# Side-chain swaps in a nanobody against tubulin-specific chaperone A

The starting design is a 121-residue nanobody, modelled with all three of its binding loops (CDRs) against a helical face of tubulin-specific chaperone A from Trichonephila. Every structure and binding effect described here is predicted by computation, and none has been measured.

Target sequence: MASKAKILKSIQHFDNVGKEIERFEERIRDAIAEPDCSAAPIYVFKSKVENYEKKLEAAFSELNIDVCDEKLEKYLDMQDLLLNCSVSLEKVTHTFKKETGKENLENKNLVAKKNA

Starting binder: QVQLQESGGGLVQAGGSLRLSCTYSGQTYRIRIMGWFRQAPGKERETVATILMSGIVLQYADAVKGRFTISRDNAKDTVYLEMNSLKPEDTAVYYCASLRVKDGRQTAENWGQGTQVTVSS

In silico complex, binder last:
Amino acid sequence: MASKAKILKSIQHFDNVGKEIERFEERIRDAIAEPDCSAAPIYVFKSKVENYEKKLEAAFSELNIDVCDEKLEKYLDMQDLLLNCSVSLEKVTHTFKKETGKENLENKNLVAKKNA
Amino acid sequence: QVQLQESGGGLVQAGGSLRLSCTYSGQTYRIRIMGWFRQAPGKERETVATILMSGIVLQYADAVKGRFTISRDNAKDTVYLEMNSLKPEDTAVYYCASLRVKDGRQTAENWGQGTQVTVSS
Repeated sequence: MASKAKILKSIQHFDNVGKEIERFEERIRDAIAEPDCSAAPIYVFKSKVENYEKKLEAAFSELNIDVCDEKLEKYLDMQDLLLNCSVSLEKVTHTFKKETGKENLENKNLVAKKNA
Repeated sequence: QVQLQESGGGLVQAGGSLRLSCTYSGQTYRIRIMGWFRQAPGKERETVATILMSGIVLQYADAVKGRFTISRDNAKDTVYLEMNSLKPEDTAVYYCASLRVKDGRQTAENWGQGTQVTVSS
């Protein structure tokens, strides 16, 4: 049986993880919107999404059973927010792959012209 | 669209055990919560147990606490209900369902066909 202090600490931790996820989503939105967005920050963000998924799960699993009903909807909302982050990051990653492929084709054409 | 398929029902003597299985397929990424429900003849369908897809158990009906265990096998896309110390009052059609949260309550969205469990004395 968990103490009152341990229960309150687990609630605070879960709520704090939710706030971290919300701030993280804002950072992703801002970074993707910048015209000079590069592939390196996007890869880091993808890794952090995975870490936040694990952190959210751990925080929710530590809640007392009586608290779980109150926090279930927030937990599901934070999962949705992280999923949206993943979708947004995949869209940007796909754009980098298309541009890289196009550049490689143009470079092949340039080499062919020199040889001719 | 999500499809649910129950199996494992049957006839068992009181005090016996059964394990029910529910295999889910289709748009499984949409499934957030799975649950087992039961309906005895002439009674309303009732919640038996619910579980998050992560494996965290959300609730058990009071009548089954300590006797039934809900669990999930990620590799097999299957949710289980281990039923031990079965009583004649556990006789019912058991249904698997996927659930969503609406207004702070777990609400079933998709149902399986049901599997009959009969417990004889």

Residues are numbered sequentially along each chain, without an antibody numbering scheme. In CDR1, binder R32 lies against target L76, hydrogen-bonds to its backbone and to Q79, and forms a salt bridge with D80. In CDR2, binder L52, I56 and L58 cover a largely hydrophobic patch made of target F60, S61, L72 and Y75, while S54 hydrogen-bonds to target E57. In CDR3, V101 rests on target L72, E73 and L76, and Q106 also meets L72.

Each mutant is made from the current lead, the best design so far, and compared with it. All swaps are in the binder.

## Y29R/R30Y

Neighbouring CDR1 residues trade places, neither having a steady target contact beforehand. Y29R/R30Y strengthens predicted binding, and the mutant becomes the current lead.

Both new side chains lie against target L83, and R29 forms a salt bridge with target E90. The exchange probably puts the positive charge within reach of an acid, although some other contacts shift too, and neither swap can take sole credit.

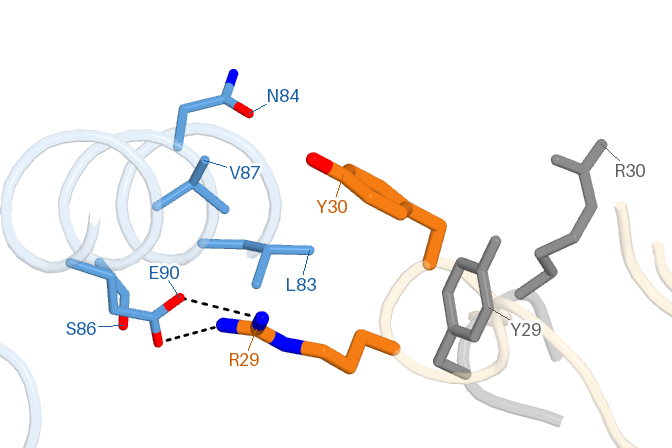
Y29R/R30Y beside target L83, V87 and E90, with old side chains in gray, new ones in orange and target residues in blue. Dashes in these pictures mark polar contacts in a single prediction; the text counts only contacts that most of the models share.

## D103E

In CDR3, D103 hydrogen-bonds through its backbone to target E73, with the two negative side chains close together. With D103E, predicted binding is essentially unaffected, and the lead keeps aspartate.

The backbone bond persists and the like charges are no longer close, which suggests that their proximity costs little.

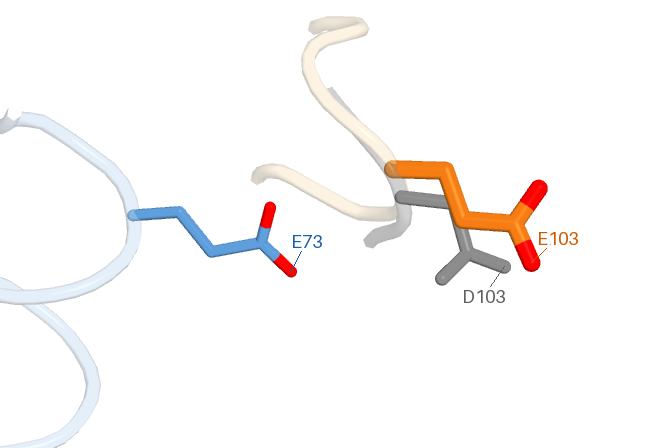
D103E beside target E73.

## R32L/L58Y

R32 touches target L76 and Q79 and pairs with D80, while L58 in CDR2 rests on target L72. Introducing R32L/L58Y sharply lowers predicted affinity, and both swaps are dropped.

The mutant cannot be placed reliably on the target. Leucine cannot replace arginine's polar bonds, and tyrosine may crowd the CDR2 patch, but the two effects cannot be separated here.

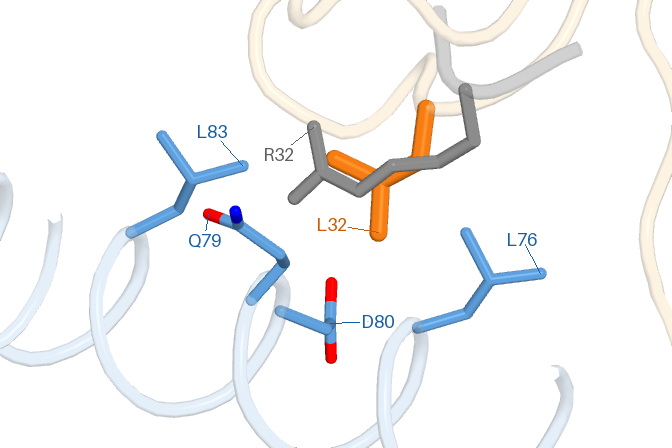
R32L with target L76, Q79, D80 and L83.

## Y30S

This swap removes the CDR1 ring that lies against target L83. The computed verdict on binding is unfavorable, so Y30 stays.

S30 makes no lasting contact, and neighbouring R29 loses both its packing against target L83 and its salt bridge with E90. The tyrosine therefore seems to help position this stretch of loop as well as covering the target itself.

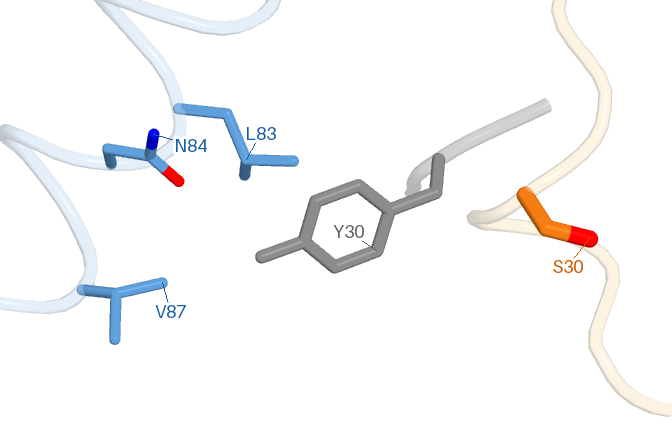
Y30S near target L83, N84 and V87.

## S54G

In the current lead, S54 of CDR2 only grazes target E57 and Y75. S54G leaves the binder's modelled hold looser, and serine is retained.

Glycine still brushes E57, so the contacts explain little. Its greater backbone freedom may make the loop harder to hold in shape.

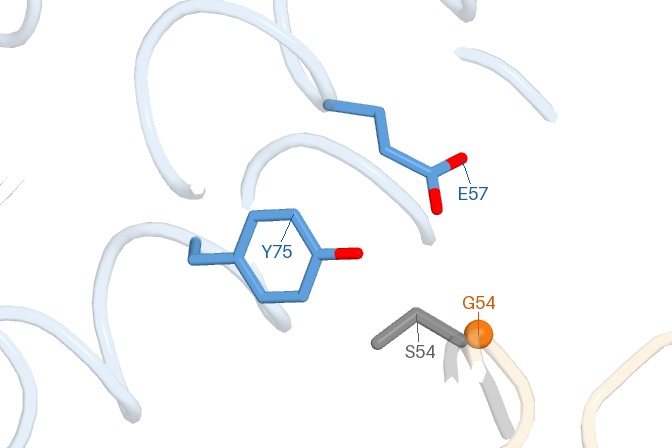
S54G near target E57 and Y75.

## R29Y/V101Y

R29 touches target L83 and pairs with E90, while V101 in CDR3 sits on target L72, E73 and L76. R29Y/V101Y weakens predicted binding and is set aside.

Each tyrosine packs against the same residues as its predecessor, but the E90 salt bridge is gone. That loss is a plausible cause, though the added bulk at 101 may also matter.

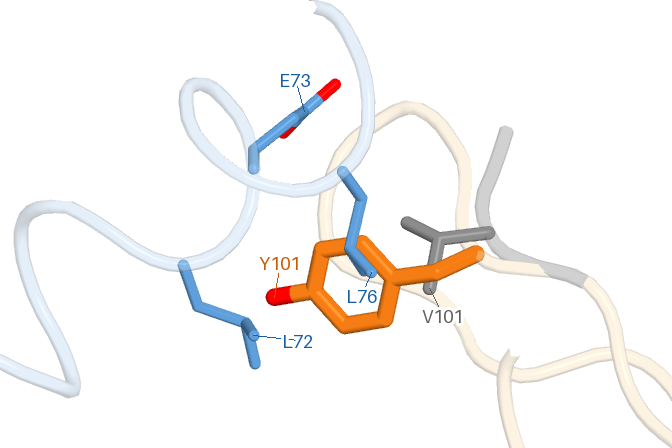
V101Y with target L72, E73 and L76, the old binder laid onto the new pose.

## R32W

R32 lies along target L76 and Q79, bonding to the Q79 backbone and pairing with D80. With tryptophan in its place, predicted binding improves, and this mutant becomes the current lead.

W32 spreads over target L76, Q79, D80 and L83 and hydrogen-bonds to D80. Binder Y30 gains packing against target D80 and N84, and R100 in CDR3 now supplies a salt bridge to D80. The broad indole ring probably helps by covering more of the helix while still offering the acid a hydrogen-bond donor.

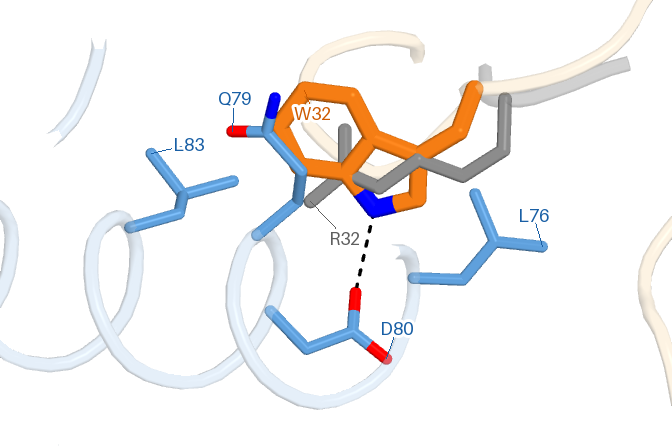
R32W with target L76, Q79, D80 and L83.

## S54P/R100K

In this lead, S54 hydrogen-bonds to target E57 and R100 pairs with target D80. Introducing S54P/R100K greatly lowers computed affinity, so the lead stands.

Neither replacement keeps a steady contact. Proline lacks a hydroxyl and restricts the backbone, while lysine keeps the charge but not arginine's reach or bonding geometry. Either swap, or both, could be responsible.

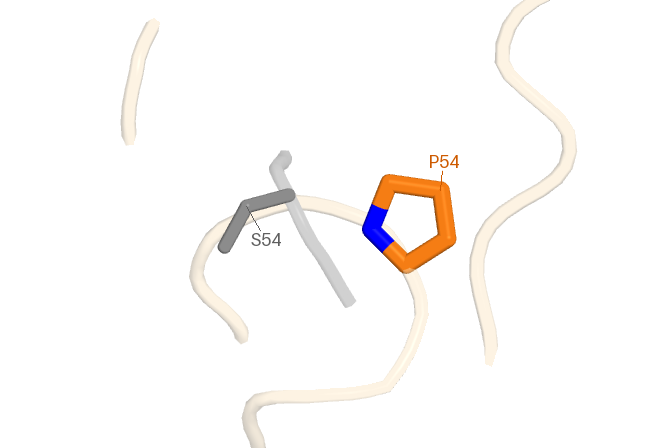
S54P with the old binder laid onto the new pose and no target residue near enough to draw.

## M34V

M34, in CDR1, has no persistent contact with the target. For M34V, the predicted binding verdict is neutral, and methionine stays.

Valine makes no such contact either, consistent with a position that contributes little directly to the interface.

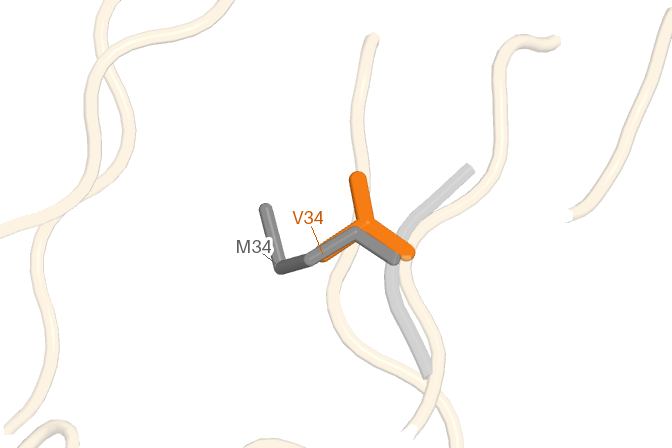
M34V, with no target residue close enough to show.

## L52Q

L52 in CDR2 nestles against the rings of target F60 and Y75. L52Q leaves the predicted hold far looser and is discarded.

No dependable pose emerges. Glutamine is similar in size to leucine, so the likely difficulty is placing a polar amide against a hydrophobic surface.

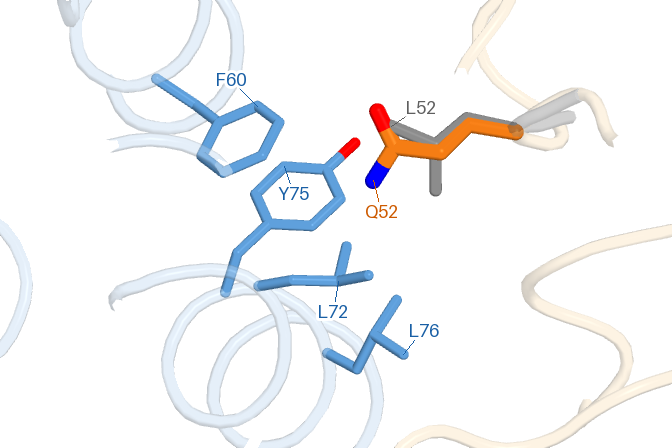
L52Q laid onto the earlier design's pose, with target F60, L72, Y75 and L76.

## Y30R/L52F

Y30 lies against target D80, L83 and N84 and hydrogen-bonds to N84, while L52 meets target F60 and Y75. Y30R/L52F severely weakens predicted binding, and neither swap is kept.

The mutant's placement is uncertain. Arginine may be a poor substitute for the ring at 30, and phenylalanine, although hydrophobic, may be too large at 52. The pair does not show which matters more.

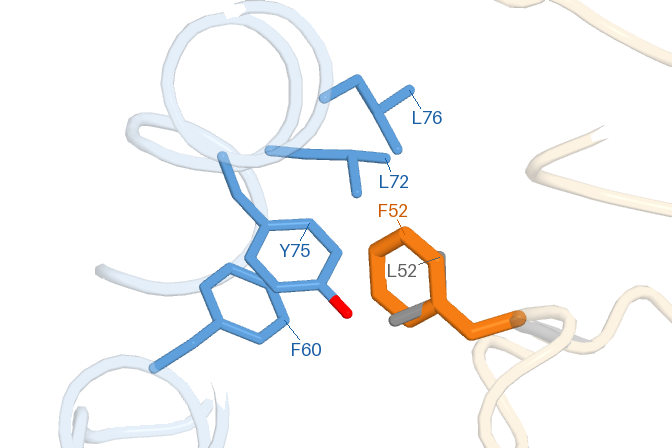
L52F laid onto the earlier design's pose, with target F60, L72, Y75 and L76.

## W32L

W32 covers target L76, Q79, D80 and L83 and donates a hydrogen bond to D80. With W32L, predicted binding suffers greatly, so tryptophan remains.

The mutant has no well-defined pose. Because this swap is made alone, it suggests that hydrophobicity is not enough at 32: leucine lacks the reach and hydrogen bonding that tryptophan and arginine share.

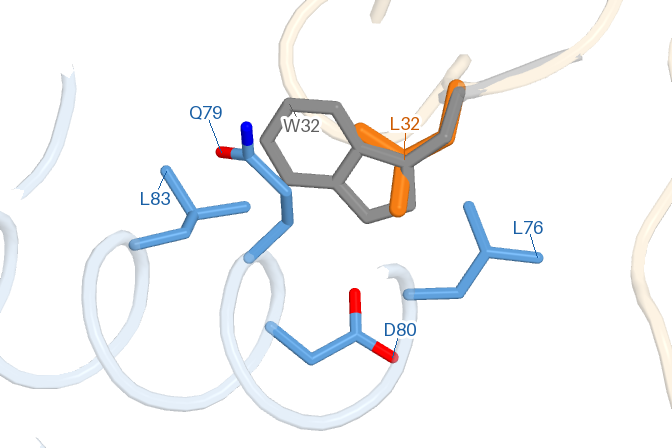
W32L with target L76, Q79, D80 and L83.

## Y30S/W32L

These swaps replace both CDR1 rings, which together span target L76, Q79, D80, L83 and N84. Introducing Y30S/W32L steeply lowers expected affinity, and the lead is unchanged.

Again there is no trustworthy pose to inspect. The result agrees with the predicted cost of each swap alone, and nothing suggests that one compensates for the other.

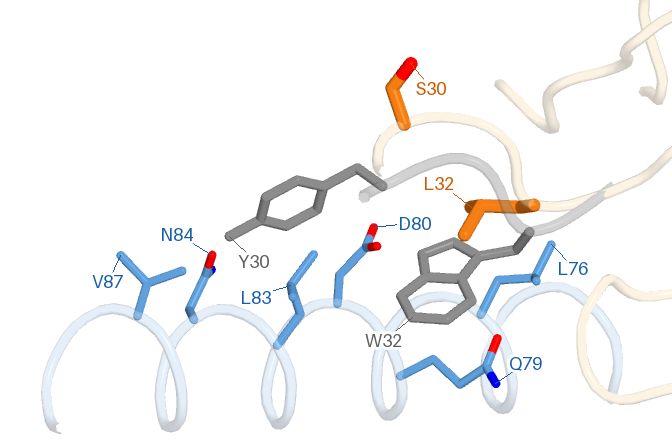
Y30S/W32L with target L76, Q79, D80, L83, N84 and V87.

## Q106R

Q106 in CDR3 makes only glancing contact with target L72. For Q106R, the computed binding verdict is favorable, and the mutant becomes the current lead.

R106 forms a salt bridge with target D69. The long, positive side chain appears to recruit an acid at the edge of the site while giving up very little.

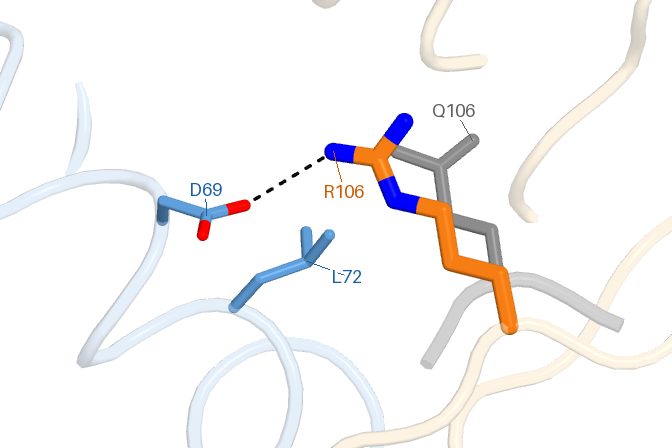
Q106R beside target D69 and L72.

## R29T/G104S

R29 contacts target L83 and E90, and the backbone of G104 in CDR3 hydrogen-bonds to target E73. R29T/G104S leaves the modelled hold much looser and is not carried forward.

T29 still touches L83 and S104 keeps the backbone bond, but the E90 salt bridge disappears, as does the packing of binder S54 against target E57. The lost charge pair may contribute, and serine may also strain a loop shape that suits glycine.

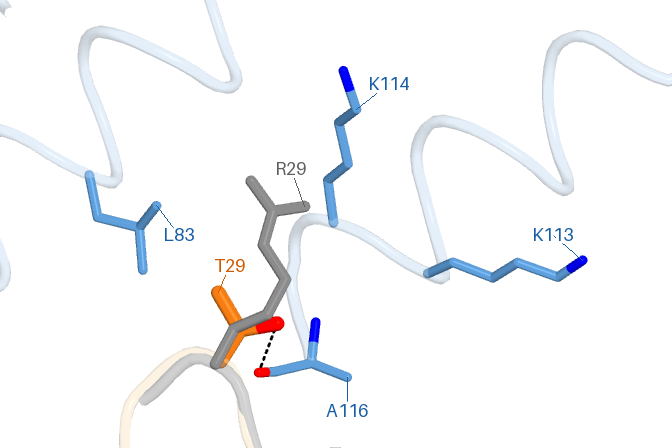
R29T with target L83, K113, K114 and A116, the old binder laid onto the new pose.

## D103E with W32 and R106 present

D103 still bonds through its backbone to target E73 and sits near that residue's negative charge. In this background, D103E leaves predicted binding about as it is, and aspartate stays.

As before, glutamate preserves the bond and eases the close approach of charges. A contact made by the backbone is plausibly indifferent to so conservative a swap.

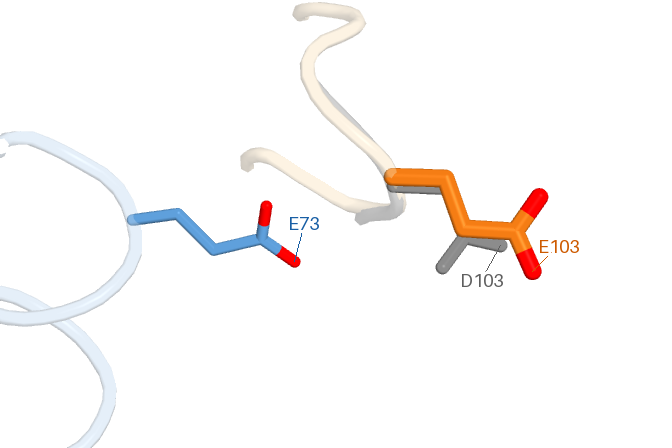
D103E next to target E73.

## W32Y

A smaller aromatic ring replaces the tryptophan that covers target L76, Q79, D80 and L83. With W32Y, computed binding suffers heavily, and the lead keeps W32.

Y32 still meets L76, Q79 and D80 and hydrogen-bonds to both the side chain and backbone of D80. However, it misses L83, and binder R100 loses its salt bridge to D80. Hydrogen bonding apparently cannot make up for the indole's coverage and the arrangement it supports.

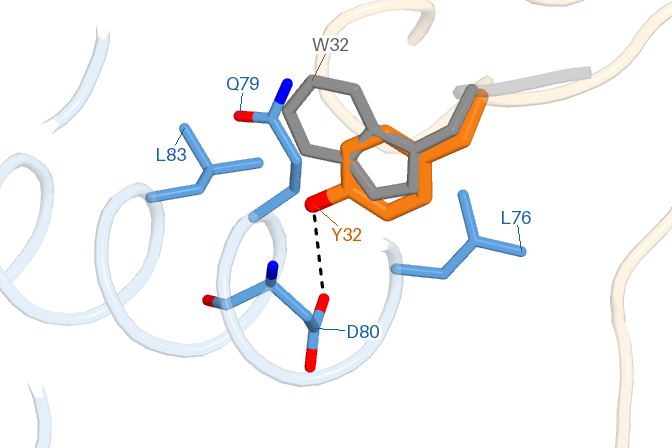
W32Y with target L76, Q79, D80 and L83.

## I33L

I33 in CDR1 rests against target L72 and L76. Introducing its isomer, leucine, raises predicted affinity, and the mutant becomes the current lead.

L33 touches only L76, so the contacts do not explain the gain. Moving the side-chain branch away from the backbone might let the loop settle more comfortably.

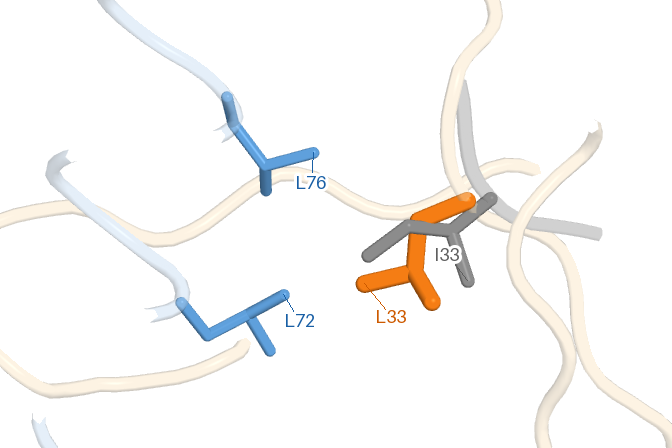
I33L beside target L72 and L76.

## L52S/V101H

L52 lies against target F60 and Y75, and V101 against target L72, E73 and L76. L52S/V101H leaves the predicted hold far looser, and both swaps are dropped.

The mutant finds no convincing position on the target. Both swaps put polar groups onto largely hydrophobic surface, a likely cost that cannot be divided between them.

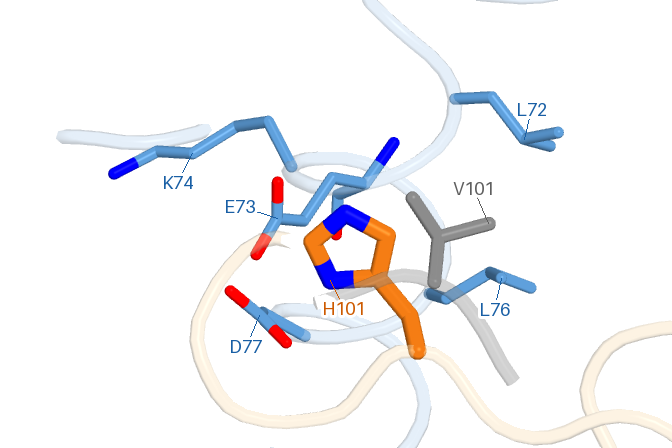
V101H laid onto the earlier design's pose, with target L72, E73, K74, L76 and D77.

## Y29R/R30Y/R32W/I33L/Q106R together

The best design overall carries these five swaps and is predicted to bind far better than the starting nanobody, with a confidently modelled interface.

Final binder: QVQLQESGGGLVQAGGSLRLSCTYSGQTRYIWLMGWFRQAPGKERETVATILMSGIVLQYADAVKGRFTISRDNAKDTVYLEMNSLKPEDTAVYYCASLRVKDGRRTAENWGQGTQVTVSS

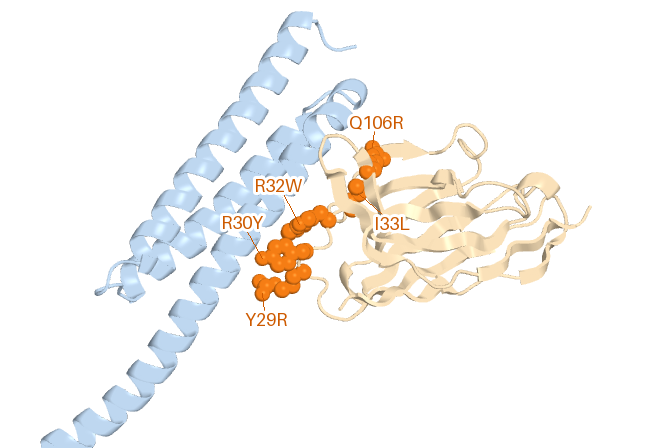
The whole final complex, with the target in pale blue, the binder in pale orange and side chains that differ from the start as orange spheres.

The predictions favor a binder that covers the hydrophobic surface formed by target F60, L72, Y75, L76 and L83. In CDR1 they favor tryptophan at 32, combining broad packing with a hydrogen bond to target D80, supported by tyrosine at 30 and leucine at 33. Aliphatic side chains cover the rest, with binder L52 against target F60 and Y75, flanked by I56, L58 and V101, although those three are never tested alone.

Around this core, the favored design meets the target's acids with arginines: binder R29 pairs with E90, R100 with D80 and R106 with D69. Only the last is isolated by a single swap. Serine at 54 offers a hydrogen bond to target E57, and the binder backbone at 103 and 104 engages target E73.

The predictions argue against leucine or tyrosine at 32, serine at 30, glycine at 54 and a polar side chain at 52. Every mutant that loses the E90 salt bridge or leaves D80 without one also fares worse. What they favor is well-fitted hydrophobic packing at the centre, with long, positive side chains reaching the acids around it.